# Designing a minibinder for CheY

The target, chemotaxis protein CheY from Bacteroidota: MNKQTTKVLLVDDEPHILVALEYLVKQEGYQVFKASDGESALDLVQQQSPQIVVLDVMMPGIDGFEVARRIRNTPEHQDTRIIFLTAKGTQADRFQGYATGGEVYLTKPFDNKELINTINEVVEFG

The starting 90-residue minibinder: GEFVIKDFDMAATKARLIDALDEGGADGLQAAAAETAERLSAANPDLRVGYLVSKISEDDYTVTFIFIPKDKSLEPRVYDLPNISVSARQ

Co-folded model of the target and the binder:
């Protein structure tokens, strides 16, 4: 798989984390798109058909679980891979209803190498 | 290098982050890093400012600040602030 043609959508409502995530993922050679909320994320999924969505769970408005649910309910995007960014000891246990196999979870705070390795594994073994 | 990062005092920033970790744990540390990135972004309108908090162990973090010039001909600069730890503070 060619990293330069692999599209990664980064979704987080905190703008300075989004800047950092963009830098890290671009350094790895991926094509990066960014959204600062769930509605914008869904628009970009429709417009760009990213292979991977890195998705913060805790966002105002529609949260990461709801974004994931809408992606999964859209036939054109059934193969989209989702990496959730979750807080340890918070609502992770409630995600069971959205877990369909193939989703990956990273607990914040995470090492930047951990995020990149997770993305590369999804692309490689996906 | 080819650009200046106005108002970035690494030693003062590290001290503030350790205080925030002490006061509010990992959540406090992350909030302080976010506030620092916002202040630096406001002080440096030609830069995009990012941050990450990396957990090294139960009481040891690294906070990384990333400065990306809006002028794409300039290279980003990355600053790691290691040893963010309450128990090791003297």
């Amino acid at each position: 798989m060619n990293k330069q043609t692999t599209k990664v959508l980064l979704v987080d409502d905190e703008p300075h984390i989004l800047v950092a995530l963009e830098y890290l993922v671009k350094q790895e050679g991926y094509q990066v798109f960014k959204a600062s909320d769930g509605e914008s994320a869904l628009d970009l999924v429709q417009q760009q058909s990213p292979q991977i969505v890195v998705l913060d769970v805790m966002m105002p408005g529609i949260d990461g679980f709801e974004v994931a649910r809408r992606i999964r309910n859209t036939p054109e995007h059934q193969d989209t891979r989702i990496i959730f960014l979750t807080a340890k000891g918070t609502q992770a246990d409630r995600f069971q209803g959205y877990a369909t196999g193939g989703e990956v979870y990273l607990t914040k705070p995470f090492d930047n190498k951990e995020l990149i390795n997770t993305i590369n594994e999804v692309v490689e073994f996906g | 290098g080819e650009f200046v990062i106005k108002d970035f005092d690494m030693a003062a920033t590290k001290a503030r982050l350790i205080d925030a970790l002490d006061e509010g744990g990992a959540d406090g540390l992350q909030a302080a890093a976010a506030e620092t990135a916002e202040r630096l972004s406001a002080a440096n309108p030609d830069l995009r400012v990012g941050y990450l908090v990396s957990k090294i162990s139960e009481d040891d973090y690294t906070v990384t600040f990333i400065f990306i010039p809006k002028d794409k001909s300039l290279e980003p600069r990355v600053y790691d602030l290691p040893n963010i730890s309450v128990s090791a503070r003297q």

The site centres on the CheY helix running from His16 to Leu24, flanked by Glu14 and the Lys108 to Asn112 stretch. The binder meets it with helix 2, three strands and a loop.

Structures and outcomes here are computed, not measured: changes in binding reflect how a prediction model judges each variant's interface. Each variant is built on the baseline, the best design so far. Mutations always refer to the binder.

## The face over Tyr23 and Leu24

Problem: What happens with A34T in helix 2 and P76M in the loop?

Solution: The variant scores far below the baseline. Met76 loses proline's packing on CheY's Tyr23, while Thr34 only grazes Glu14 and His16. The pose shifts, and the binder's Glu38 loses its hydrogen bond to His16.

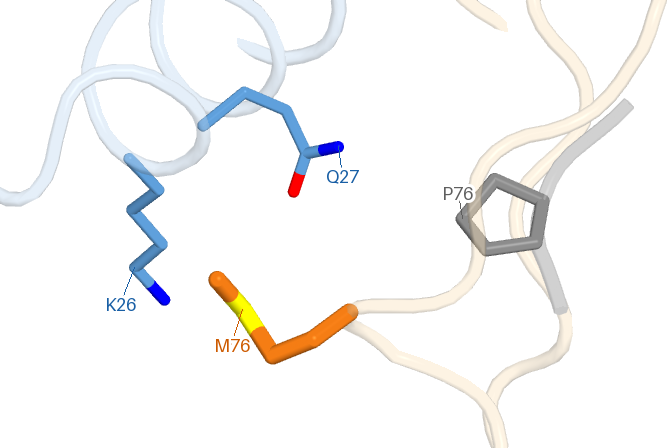
P76M near CheY's Lys26 and Gln27, old binder overlaid on the new pose, with the old side chain gray, the new orange and target residues blue. Here and below, any dashes link polar atoms that lie close in one sampled model; the text follows the consensus of the predictions, so the two can differ.

Problem: How does strand 2 take I66R and I68Y?

Solution: It falls far below the baseline, with no reliable pose. The isoleucines covered CheY's Val19, Ala20 and Tyr23, a hydrophobic patch that probably resists added charge or bulk.

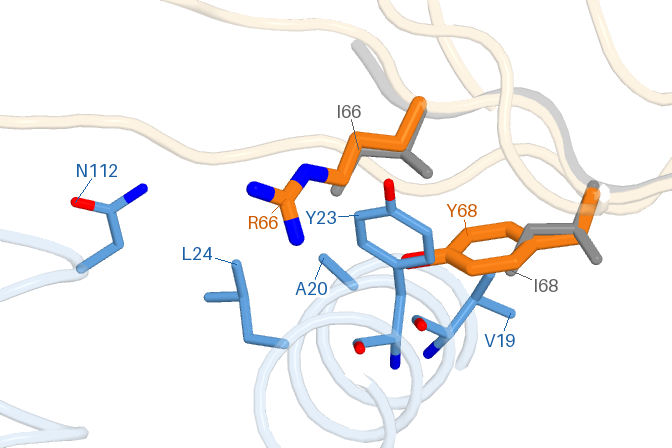
I66R and I68Y overlaid on the earlier pose, beside CheY's Val19, Ala20 and Tyr23.

Problem: What about E38S in helix 2, L52F in strand 1 and P76D?

Solution: This scores below the baseline. Phe52 keeps leucine's contacts with CheY's Ala20 and Leu24, but Ser38 gives up the His16 hydrogen bond and Asp76 leaves Tyr23. Either loss may contribute.

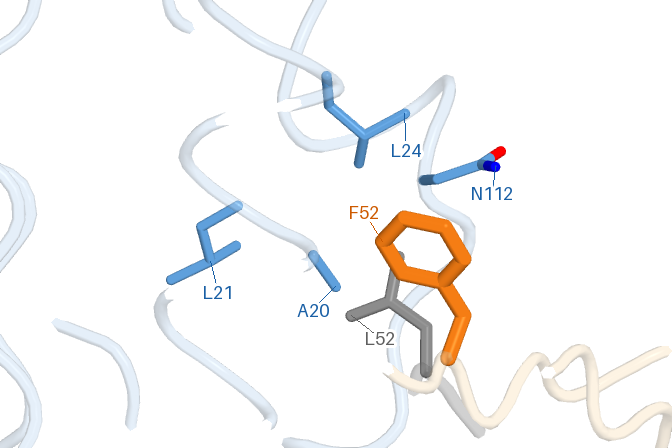
L52F beside CheY's Ala20, Leu21, Leu24 and Asn112.

## Helix 2 and the neighbouring strands

Problem: Do E38Q and the strand 1 mutations V49I and V53Q matter?

Solution: The variant scores about level, so the baseline stays. Ile49 retains the backbone hydrogen bond to CheY's His16, and Gln53 still rests on Pro109. Gln38 loses its hydrogen bond to His16, suggesting that bond is dispensable.

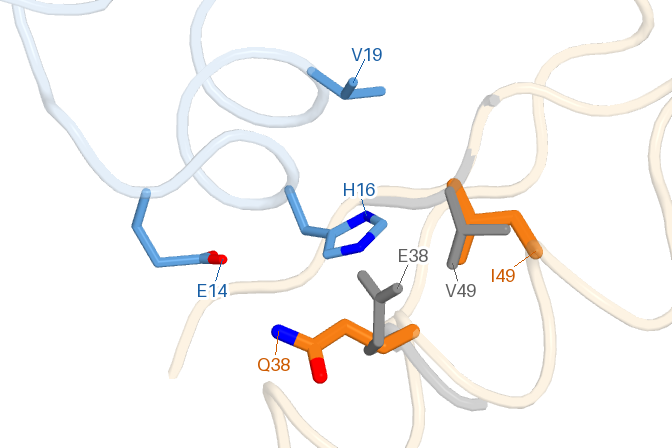
V49I and E38Q near CheY's Glu14, His16 and Val19.

Problem: What follows from Q30M in helix 2, E38R, and R48Y in strand 1?

Solution: The variant scores above the baseline and replaces it, carrying all three mutations forward. Gln30 only brushed CheY's Ile17, whereas Met30 packs against Lys108 and Pro109. Tyr48 stays on Val19, shedding both a salt bridge to Glu22 and a like-charge encounter with CheY's Lys34. Arg38 hardly reaches His16. New packing and reduced repulsion could both help.

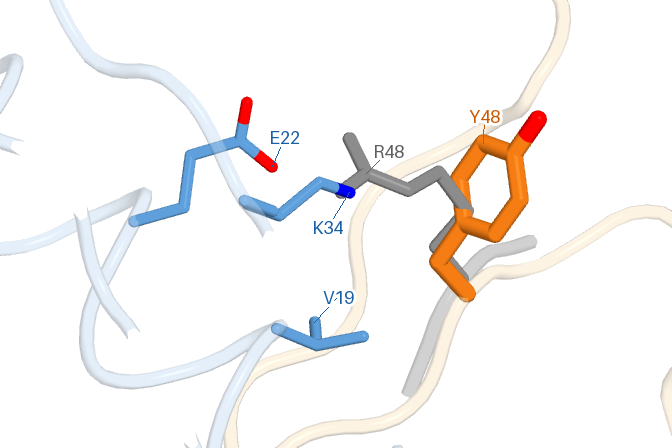
R48Y with CheY's Val19, Glu22 and Lys34.

Problem: What if R38E restores the glutamate, alongside I68V?

Solution: The result is about even, and neither is kept. Glu38 regains its bond to CheY's His16, while the shorter Val68 loses Tyr23. The effects may be small or may cancel.

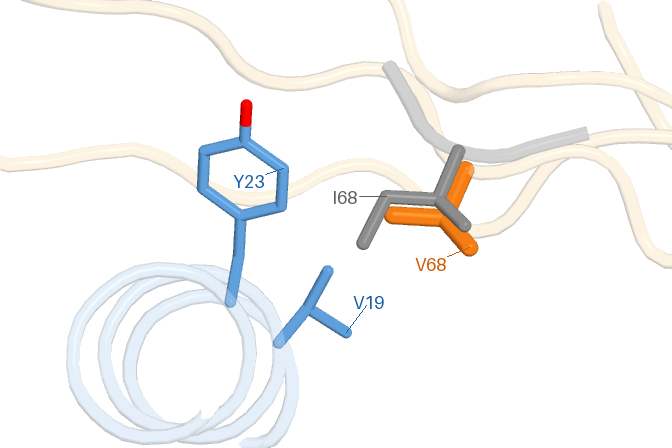
I68V near CheY's Val19 and Tyr23.

Problem: How do S41E in helix 2 and L52A and K55E in strand 1 fare?

Solution: They score below the baseline. Ala52 cannot match leucine's reach over CheY's Ala20 and Leu24, the likeliest cost despite Glu41 gaining contact with His16. Glu55 stays peripheral but brings negative charge near Asp111.

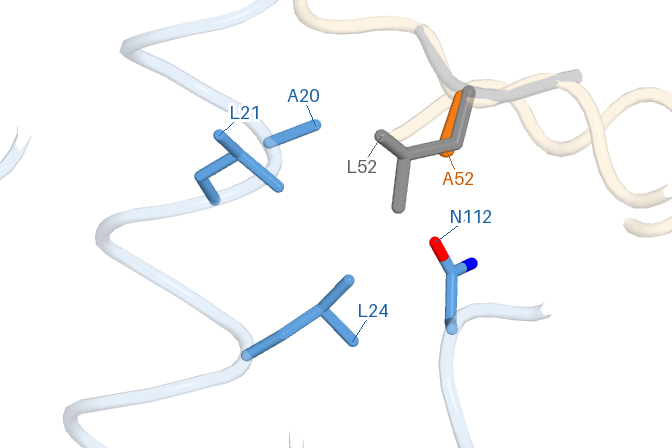
L52A facing CheY's Ala20, Leu21, Leu24 and Asn112.

## The strand along His16 and Ala20

Problem: Where do V49Y, G50S and K55E lead?

Solution: Far below the baseline, without a dependable pose. Val49 hydrogen-bonded through the backbone to CheY's His16, and Gly50 lay beside His16, Val19 and Ala20. Larger side chains may hold the strand away.

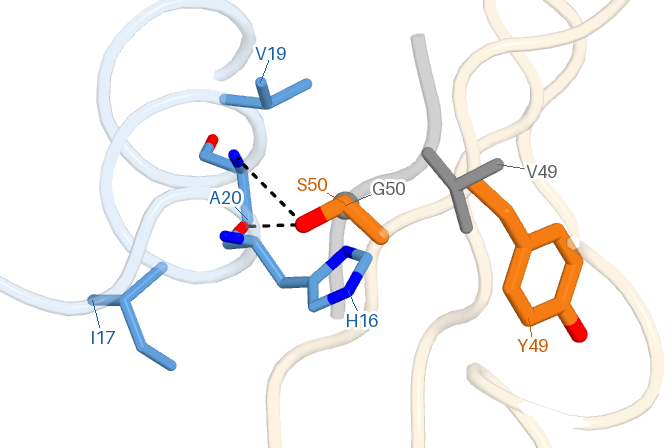
G50S and V49Y near CheY's His16, Ile17, Val19 and Ala20.

Problem: And R38M with L52D and, in strand 2, Y61F?

Solution: The variant scores far below the baseline, and its placement is uncertain. Arg38 made little contact, and phenylalanine preserves the ring Tyr61 laid on CheY's Pro109. Suspicion falls on Asp52, which would bury a charge against Ala20 and Leu24.

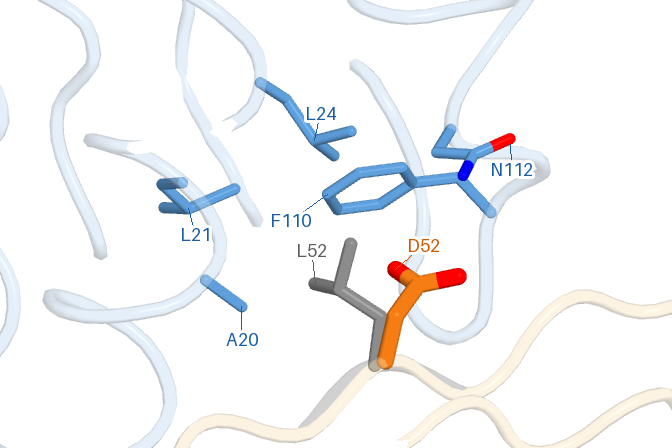
L52D overlaid on the earlier pose, near CheY's Ala20, Leu21 and Leu24.

Problem: What do S41R and G50K do?

Solution: The pair lands far below the baseline, with no convincing pose. Both replace small residues that skimmed CheY's His16. Each variant replacing Gly50 has lost its pose, suggesting little room there, though neither isolates that mutation.

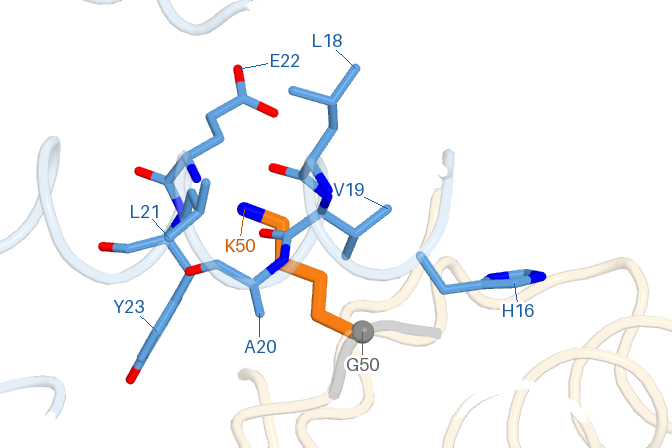
G50K overlaid on the earlier pose, near CheY's His16, Val19 and Ala20.

Problem: How does strand 1 respond to V49A, Y51S and K55R?

Solution: It scores below the baseline. Ser51 keeps the backbone bond to CheY's His16 but loses tyrosine's packing on Glu14, His16 and Ile17 and its hydrogen bond to Glu14. Ala49 loses its His16 bond, and Arg55 stays peripheral. Backbone pairing at 51 seems insufficient by itself.

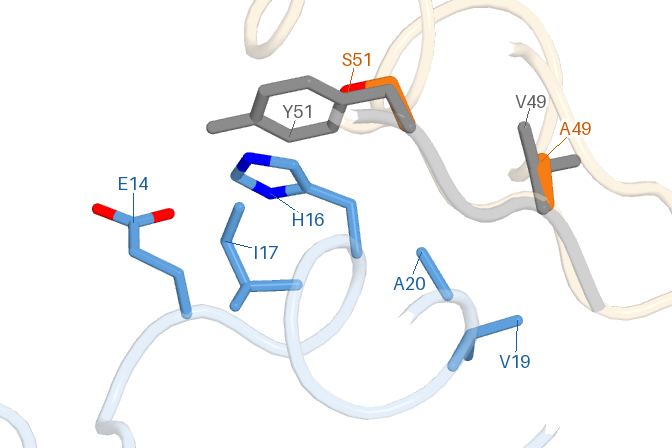
Y51S and V49A beside CheY's Glu14, His16 and Ile17.

## The rim of the site

Problem: What comes of pairing R38E with P76F?

Solution: The variant scores far below the baseline. Yet Glu38 bonds to CheY's His16 and Phe76 still packs on Tyr23, so contacts leave the drop unexplained. Since R38E appeared in a neutral variant, losing proline's rigidity is a possible cause.

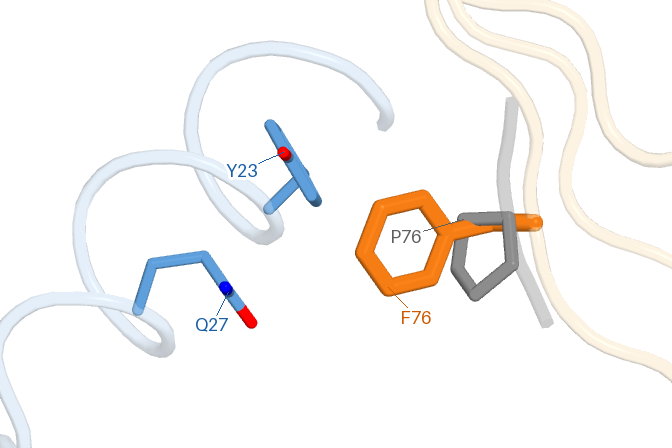
P76F beside CheY's Tyr23 and Gln27.

Problem: What about A37L and R38W in helix 2, with Y48R?

Solution: Together they score far below the baseline. Leu37 keeps alanine's contact with CheY's His16, and Trp38 adds packing on Glu14, Pro15 and His16 and a hydrogen bond to Glu14. Arg48 leaves Val19 and restores both the Glu22 salt bridge and the proximity to CheY's Lys34. Crowding or repulsion might outweigh the gains.

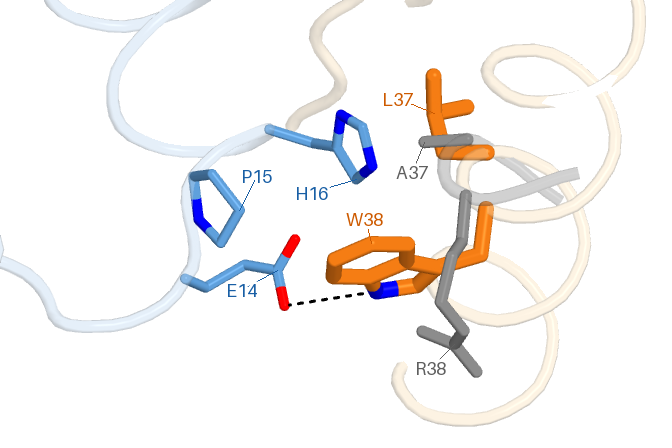
R38W and A37L near CheY's Glu14, Pro15 and His16.

Problem: What is the effect of A34R in helix 2 and I56K in strand 1?

Solution: The variant scores above the baseline, and both mutations carry forward. Arg34 packs on CheY's Glu14, which alanine only grazed. Lys56 forms a salt bridge with Asp111, where isoleucine had no lasting contact. Long, positive side chains plausibly suit these acidic edges, though their shares cannot be separated.

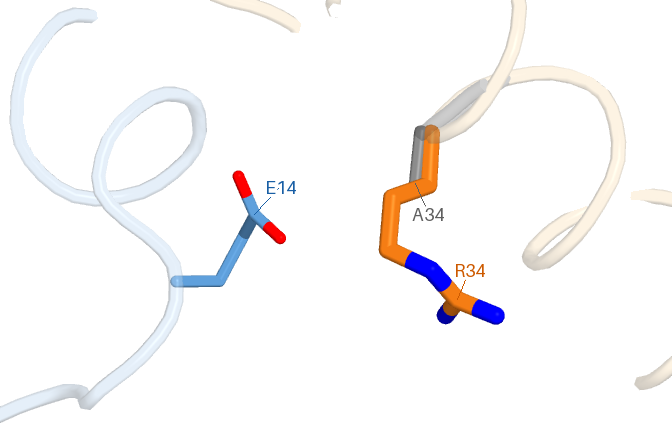
A34R beside CheY's Glu14.

## The sheet across the target helix

Problem: Do E35A in helix 2, T64L in strand 2 and V86K in a loop change anything?

Solution: The variant scores about level and is not adopted. Positions 35 and 86 remain off the interface. Thr64 brushed CheY's Asn112; Leu64 instead packs on Leu24 as the binder's Leu52 loses that contact, apparently an even exchange.

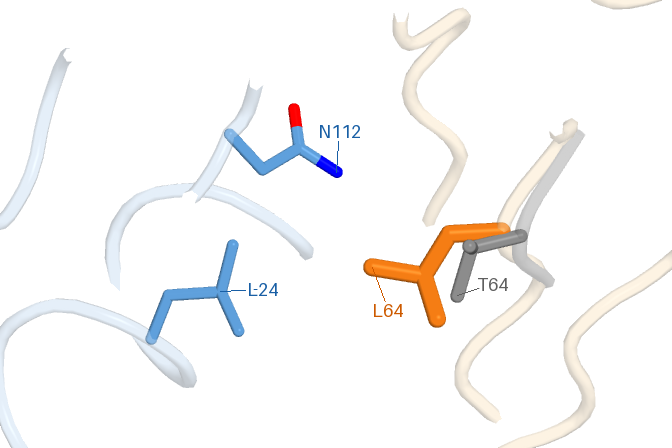
T64L near CheY's Leu24 and Asn112.

Problem: How do Y51R, I66M and I68F fare?

Solution: They score far below the baseline. Arg51 gains a salt bridge to CheY's Glu14 but loses packing on His16. Met66 and Phe68 keep the isoleucines' contacts, and Met66 adds Leu24. In the binder, Arg34 takes over from Arg38 in pairing with Glu14, and Tyr48 leaves Val19. Clustered positive charge or a poorer fit may be responsible.

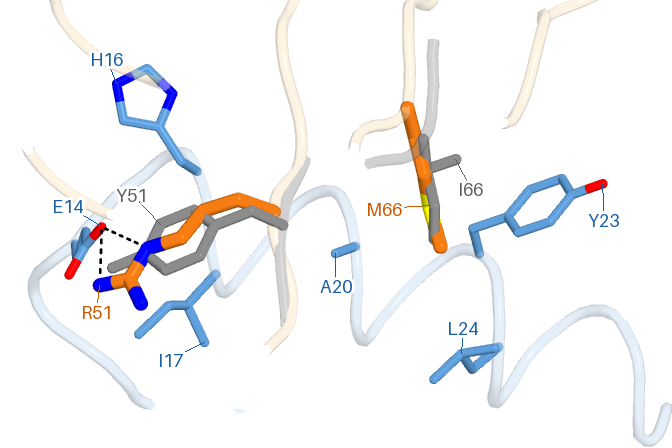
Y51R and I66M with CheY's Glu14, His16, Ile17, Ala20, Tyr23 and Leu24.

## What CheY wants from a binder

The best design carries Q30M, A34R, E38R, R48Y and I56K, and scores above the start with a confidently predicted interface.

Its sequence: GEFVIKDFDMAATKARLIDALDEGGADGLMAAARETARRLSAANPDLYVGYLVSKKSEDDYTVTFIFIPKDKSLEPRVYDLPNISVSARQ

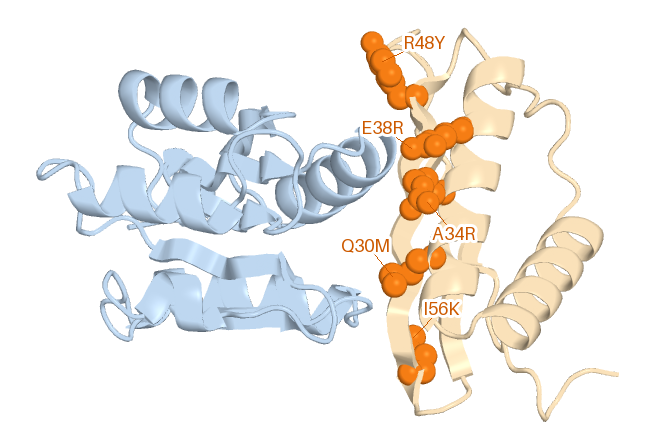
The final complex, with CheY pale blue, the binder pale orange and changed side chains as orange spheres.

The predictions favor a close-lying strand 1: backbone bonds from Val49 and Tyr51 to CheY's His16, glycine at 50, an aromatic ring at 51 over His16 and Ile17, and a sizeable hydrophobic residue at 52 against Ala20 and Leu24. The binder's Tyr48, Ile66, Ile68, Pro76 and Val78 cover Val19 and Tyr23, while Met30, Val53 and Tyr61 meet Pro109.

At the rim, they favor positive charge, with Arg34 and Arg38 near CheY's Glu14 and Lys56 by Asp111. They disfavor variants that put charge on the hydrophobic centre, shrink Tyr51 or Leu52, add bulk at 37 or 50, or replace Pro76. Because these mutations came in groups, each individual preference remains an inference.